The target was subunit F of an A-type ATP synthase, possibly a single domain of it. Its binding site was a largely hydrophobic surface formed by β-strands and the helices and loops around them.

Target sequence: MRVALVADFDTAIGFKLAGLKEVYAVTDGRQAEEVINKLTKNAEIGIIIITESLANQIRQYIKEKLYERLIPIIVEIPDKKWAPTAMEFIKDIVKRTIGIELLIG

Starting binder, an 83-residue minibinder: GDDDDDDVVNYVVDQAAANVATIIIIKRVYYKRLAKAGDKEAKKELKEINEELEDFVKEHPEFFKDFPEDLLDEFKKDIKEAQ

Modelled complex:
Amino acid sequence: MRVALVADFDTAIGFKLAGLKEVYAVTDGRQAEEVINKLTKNAEIGIIIITESLANQIRQYIKEKLYERLIPIIVEIPDKKWAPTAMEFIKDIVKRTIGIELLIG
Amino acid sequence: GDDDDDDVVNYVVDQAAANVATIIIIKRVYYKRLAKAGDKEAKKELKEINEELEDFVKEHPEFFKDFPEDLLDEFKKDIKEAQ
Repeated sequence: MRVALVADFDTAIGFKLAGLKEVYAVTDGRQAEEVINKLTKNAEIGIIIITESLANQIRQYIKEKLYERLIPIIVEIPDKKWAPTAMEFIKDIVKRTIGIELLIG
Repeated sequence: GDDDDDDVVNYVVDQAAANVATIIIIKRVYYKRLAKAGDKEAKKELKEINEELEDFVKEHPEFFKDFPEDLLDEFKKDIKEAQ
């Protein structure tokens, strides 16, 4: 099973340096959709990570094409500007993946 | 030491560690979903990825210091259930 990332260039470089092999730097939702279309045809891709701003540009595509599938799992991560520290970034990732809301509001 | 150089190195190292942790956590979501669907190989992979996650938490406790207690408790339960 492979993990793929579709993101802006800076995010893509960061994950490539963290050891992710399937990294796709795109500039807009149209490019993101084209890449994801190809990735969903590869059964080895079990997870597609996408930045939230790109996901928002293709929200309808995600809902219509990807939501009903068991795999690949689509995981939305915050854009770099929305999580200014590494600690805030990880906290947000844990929240998104566990599916629980912070009780503090 | 040069505090400015140390601050830049710490920021880069912190973000790199956060990206590694993200990959571990997200792989964990995948294997949990498959294991609940009855995939026996996913159960083995989940055990291995949970060990990686425990090692990360031990090495980088600073990332979890300011978690709300409910989130941290749920995260710890998730890790223990895979052991």

The binder's first helix lay across the strands, while a later loop and its third helix met the target helix bearing I90 and V94. All structures were computed and all statements about binding inferred from them; nothing was measured. Each design was compared with the template, the best binder up to that point, and edits always refer to binder residues.

The first design, I25A+I26H, changed two first-helix isoleucines: I25 rested on target T97, and I26 on target strand residues I47, I49 and V75. For this variant, predicted affinity declined sharply. No reliable pose emerged. Burying a polar imidazole against the strands was probably costly, although the shortened side chain at 25 may have contributed.

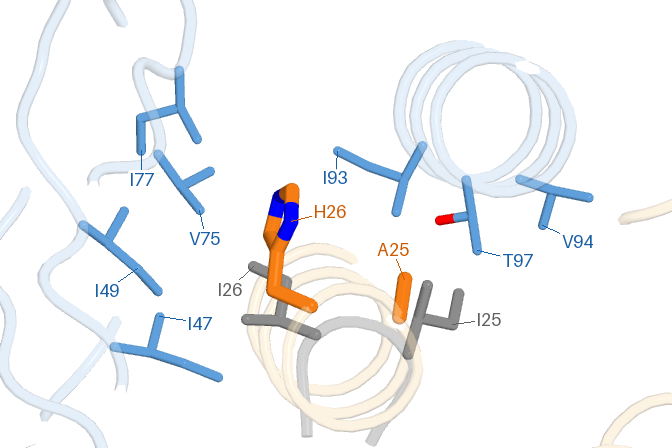
I25A+I26H near target I47, I49, V75 and T97, with old side chains gray, new ones orange and target residues blue. These views use one predicted model apiece and draw its polar contacts as dashes; some don't hold up in repeat predictions, and the text doesn't count them.

In Y30F+E62M, the original tyrosine lay against target M1, G46, I47, I71 and I73, while the loop glutamate only grazed target M87. With these edits, the complex was predicted to form about as readily, and the template was kept. F30 had the same partners as tyrosine and M62 stayed peripheral, suggesting that the hydroxyl at 30 was dispensable.

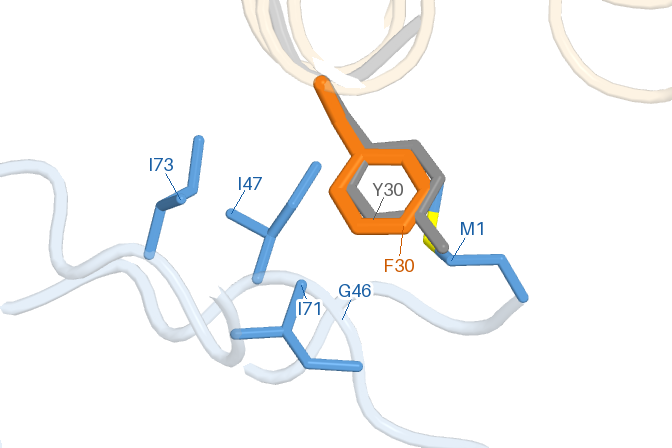
Y30F with target M1, G46, I47, I71 and I73.

I26A+V29A trimmed the isoleucine facing target I47, I49 and V75 and a valine touching target T97. The modelled result was an improvement in binding, and this became the template. A26 retained the strand contacts, A29 skimmed target I73, and binder R33 gained a hydrogen bond to the backbone of target R69. Smaller, helix-favoring side chains may have let the helix seat more closely, though neither edit was tested alone.

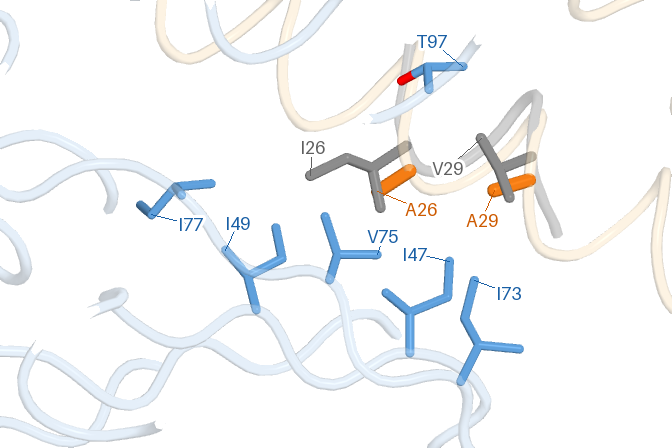
I26A+V29A with target I47, I49, I73, V75 and T97.

A16Y+I25L replaced an alanine that scarcely reached target A18 and an isoleucine lying on target I93 and T97. In the predictions, the pair seemed to help binding, and it was carried forward. Y16 covered target L17 and A18, while L25 kept target I93 and exchanged T97 for V94. Either the added aromatic surface or leucine's more hydrophobic partners could account for the gain.

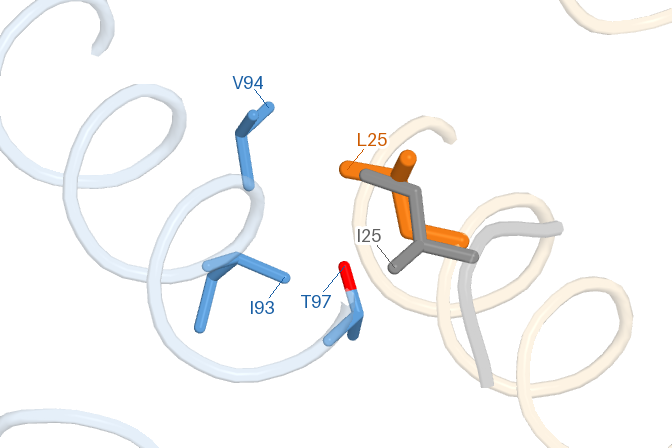
I25L with target I93, V94 and T97.

I24L altered a first-helix residue that had no consistent target partner. Computed affinity declined for this variant, and the template stood. L24 likewise made no lasting contact, while binder D14 lost target A86 and binder A29 lost target T97. The effect was presumably indirect, as no contact at position 24 explained it.

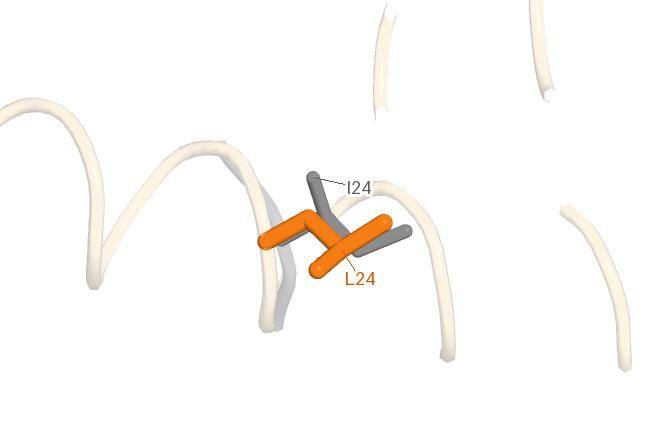
I24L, with no target residue close enough to be drawn.

R28P+D78S removed a first-helix arginine that brushed target E101 and a third-helix aspartate close to that same negative charge. The complex was predicted to form far less readily. Neither new residue engaged the target, and the salt bridge from binder K32 to target E101 disappeared. Proline lacks the amide hydrogen that a helix needs, so distortion of the first helix was the likeliest cause, outweighing any relief of repulsion at 78.

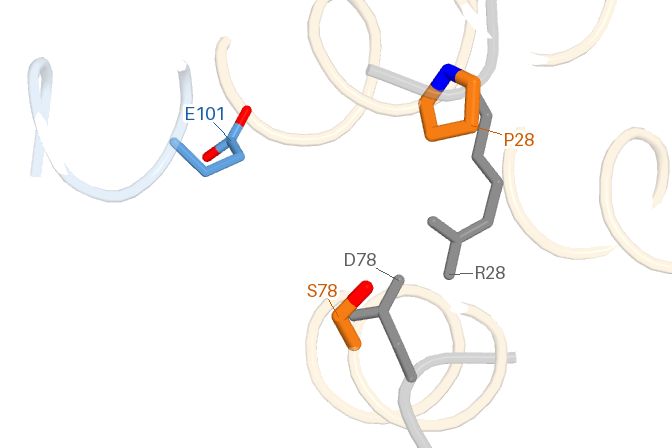
R28P+D78S with target E101.

L71K put a charge on the third helix, where leucine had packed against target K91 and K95. The predicted result was a loss of binding, and the edit was dropped. K71 held no stable contact, and binder F67 lost target I90. Leucine had probably used the aliphatic stems of the target lysines, whose positive tips would repel another lysine.

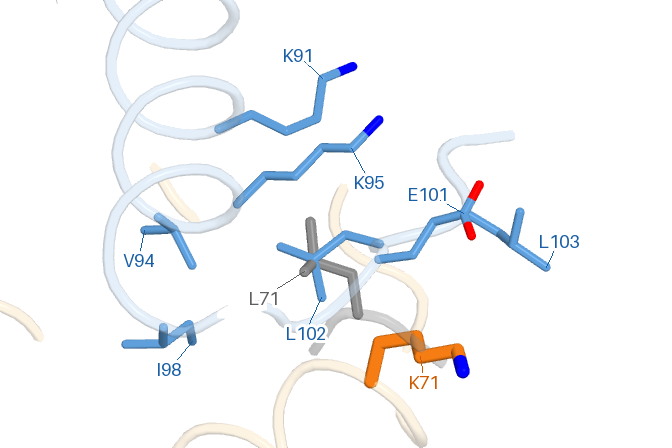
L71K with target K91, V94, K95 and I98.

A21F+K27I changed an alanine on target I90 and a lysine lying along target V3 and I47. The combination appeared to help modelled binding and became the template. F21 spanned target I90 and V94, I27 added target M1 to its partners, and binder V13 picked up target M87. Both edits brought nonpolar surface to nonpolar patches, a plausible basis for their joint benefit.

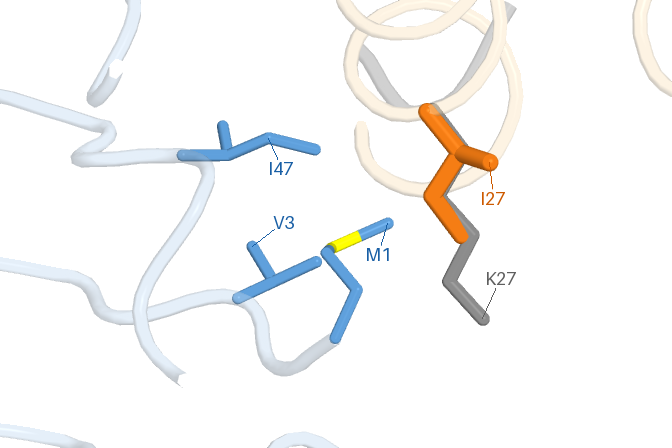
K27I with target M1, V3 and I47.

A26T+F63H introduced polar groups at the alanine facing target I49 and V75 and at a loop phenylalanine on target I90. For this variant, predicted affinity fell steeply. The complex could not be modelled with confidence. Two hydrophobic contacts had probably been compromised at once, but this design could not separate their costs.

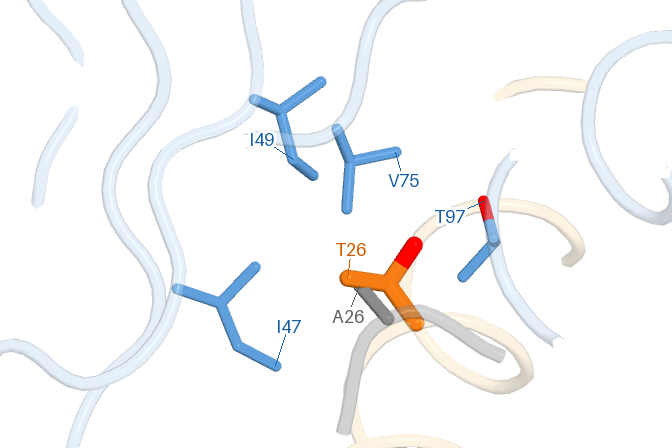
A26T with target I47, I49, V75 and T97.

In D14N+L25Y, the loop aspartate had been at the margin of target A86 and the leucine on target I93 and V94. The edited binder was predicted to form its complex less readily. N14 remained marginal and Y25 extended to target T97, but binder V13 and V20 lost target M87 and A18, respectively. The larger ring may have displaced the helix, although a cost from D14N was not excluded.

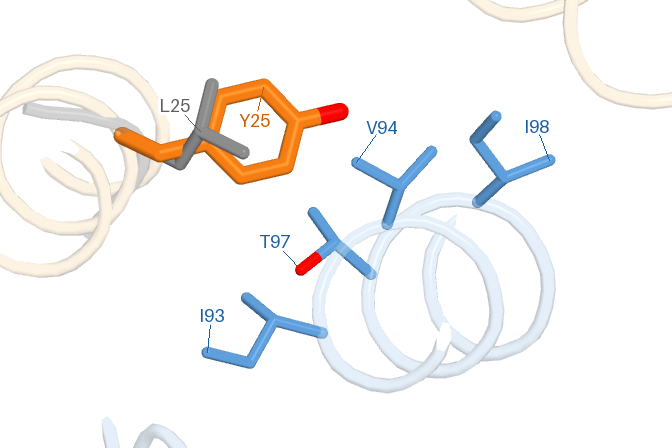
L25Y with target I93, V94, T97 and I98.

I27K+A82L restored lysine in place of the isoleucine on target M1, V3 and I47, and enlarged a loop alanine that had no regular partner. The computed result was weaker binding, so the template remained. K27 kept target V3 and I47 but lost M1, and L82 found no partner. Poorer hydrophobic packing at 27 was the more evident explanation.

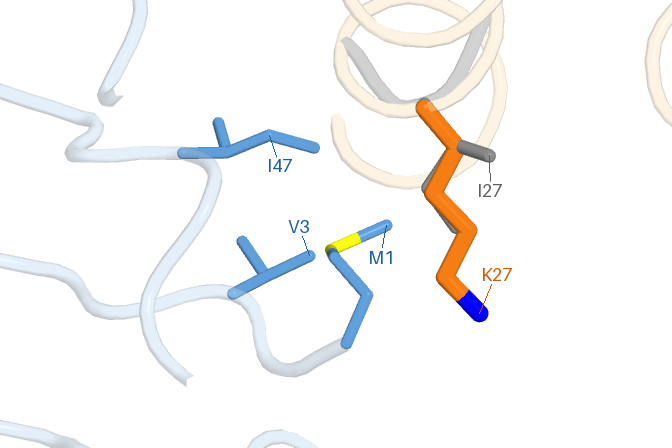
I27K with target M1, V3 and I47.

Y30H exchanged the ring nestled among target M1, G46, I47, I71 and I73 for an imidazole. By prediction, this single edit hurt binding severely. No dependable pose was obtained. Since phenylalanine had been tolerated, the pocket apparently needed hydrophobic surface that the smaller, more polar histidine could not supply.

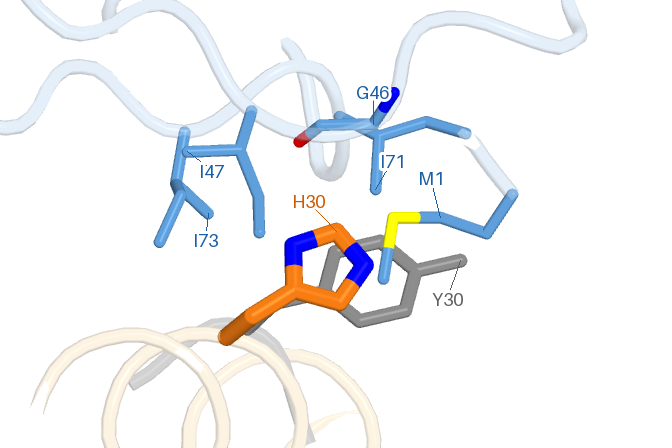
Y30H laid onto the template's pose, with target M1, G46, I47, I71 and I73.

I27E+Y30V changed that same tyrosine together with the isoleucine on target M1, V3 and I47. Predicted affinity declined for the double variant. E27 retained only target V3, whereas V30 kept the pocket contacts except target I71. A carboxylate on a hydrophobic patch and an underfilled pocket were both plausible costs. Valine's nonpolar character may explain why a pose survived here but not with histidine.

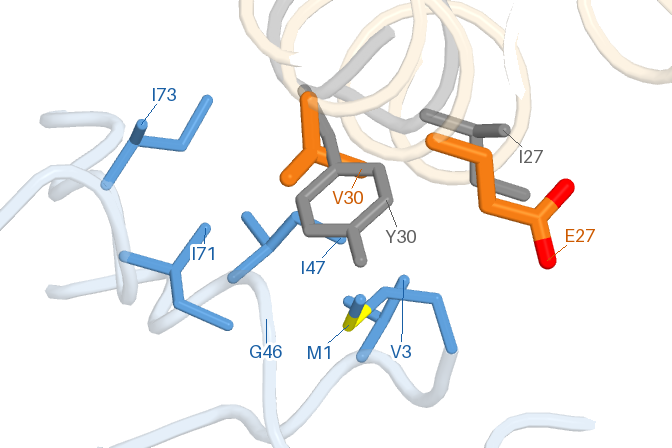
I27E+Y30V with target M1, V3, G46, I47, I71 and I73.

F21I+R33I replaced the phenylalanine on target I90 and V94 and an arginine that packed on target L70 and I73 while hydrogen-bonding to the backbone of target R69 and L70. In the model, the complex formed far less readily. I21 reached only target I90. I33 added packing on target I100 and I104, but its side chain could not make hydrogen bonds. The new packing apparently failed to offset the losses at the two positions.

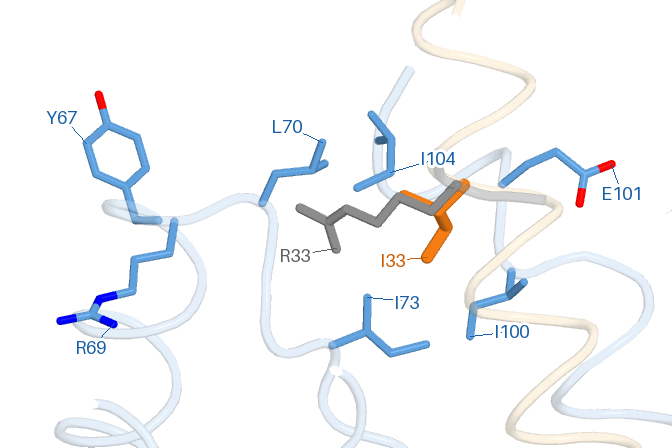
R33I with target R69, L70, I73, I100 and I104.

D14N+I27K combined earlier edits, at the aspartate bordering target A86 and the isoleucine on target M1, V3 and I47. The expected result was a loss of binding. N14 stayed at the fringe, and K27 again gave up target M1. The decline in both designs that restored lysine supported a preference for isoleucine at 27, without isolating it.

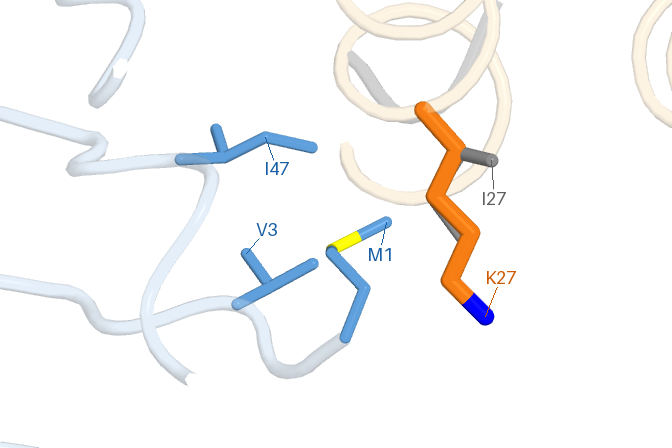
I27K with target M1, V3 and I47.

D78E lengthened by one methylene a third-helix aspartate that by now touched target I98. The edit seemed to help predicted binding and entered the template. E78 still packed on target I98, and binder L25 lost target V94, so the contacts offered no clear explanation. Glutamate's greater helix propensity and longer aliphatic stem were possible reasons.

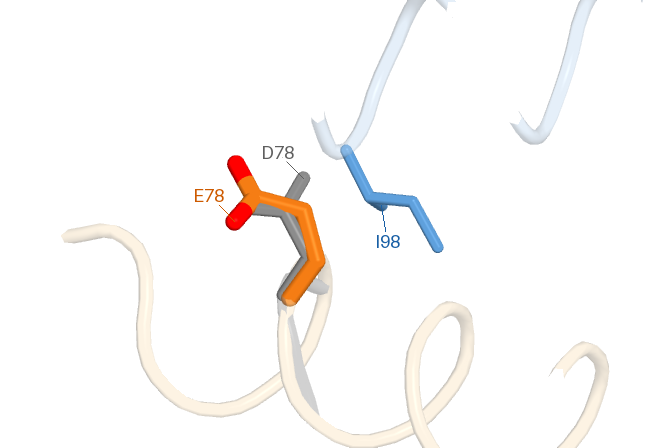
D78E with target I98.

A26T was then made alone, at the alanine facing target I49 and V75. For this variant, computed affinity declined, and alanine was retained. T26 added target I47, but binder Y30 lost target I73 and binder R33 lost its hydrogen bond to target R69. The branched, polar side chain may have wedged the helix away from the strands. The milder decline suggested that F63H had contributed to the collapse of A26T+F63H, although the templates differed slightly.

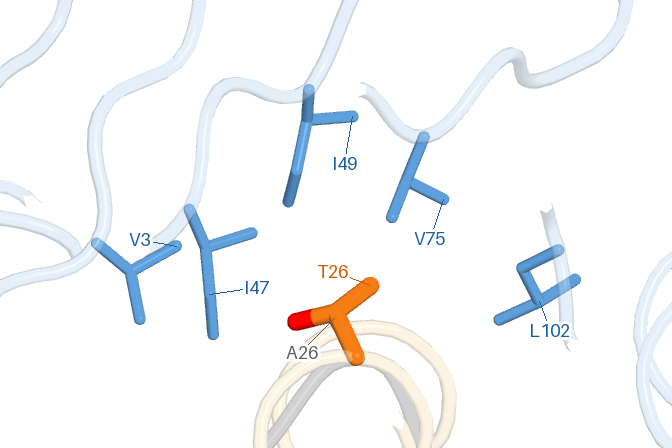
A26T with target V3, I47, I49 and V75.

I24L+F75W altered the isoleucine with no target partner and a third-helix phenylalanine on target V94. The complex was predicted to form much less readily. L24 stayed out of contact and W75 gained target I98, but binder F67 lost target M87 and binder L71 lost target K91. As I24L alone had cost less on an earlier template, the bulky indole probably added to the damage by shifting its neighbors.

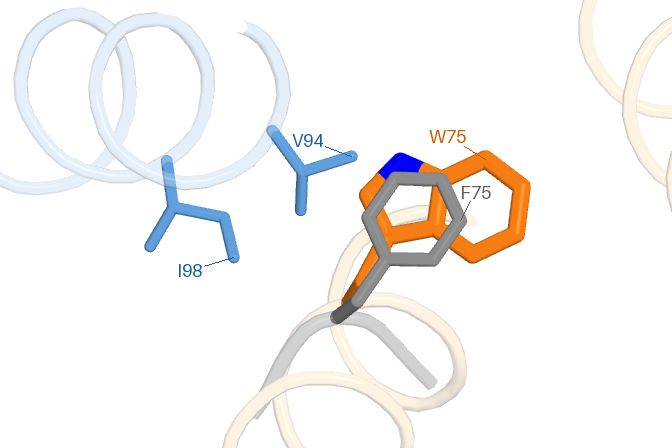
F75W with target V94 and I98.

The best design overall carried A16Y+A21F+I25L+I26A+K27I+V29A+D78E. It had a confidently modelled interface and was predicted to bind far better than the starting binder.

Final sequence: GDDDDDDVVNYVVDQYAANVFTIILAIRAYYKRLAKAGDKEAKKELKEINEELEDFVKEHPEFFKDFPEDLLDEFKKEIKEAQ

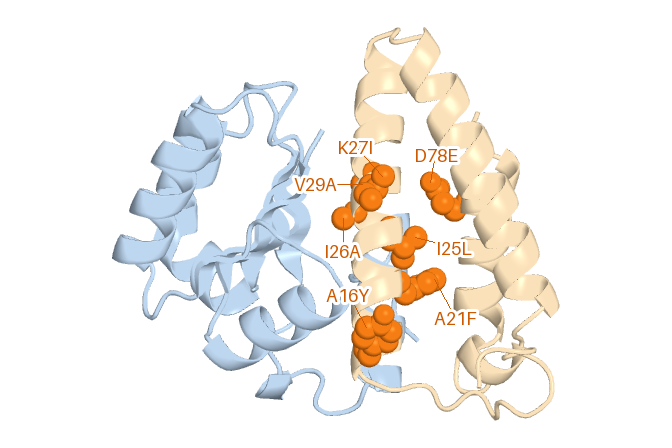
The final complex, with the target pale blue, the binder pale orange and side chains that differ from the start as orange spheres.

For this target, the predictions favored a closely fitted hydrophobic helix across the strands. They preferred alanine at binder position 26, over target I49 and V75; isoleucine at 27, on target M1, V3 and I47; and tyrosine or phenylalanine at 30, in the pocket by target I71 and I73. Arginine at 33 supplied hydrogen bonds to the target backbone at R69 and L70. Binder N19, T22 and I23, never edited, held the region around target F15, beside Y16 on target L17 and A18.

Along the target helix from I90 to I98, the favored binder had phenylalanine at 21, 63, 67 and 75, leucine at 25 and 71, and glutamate at 78. Several of these preferences rested on paired edits, and F67 was never varied. Single edits argued against threonine at 26, histidine at 30, lysine at 71 and leucine at 24. Paired edits also cautioned against charge at 27, histidine at 26 or 63, proline within the first helix, and larger rings at 25 or 75, where extra contact came with lost packing elsewhere.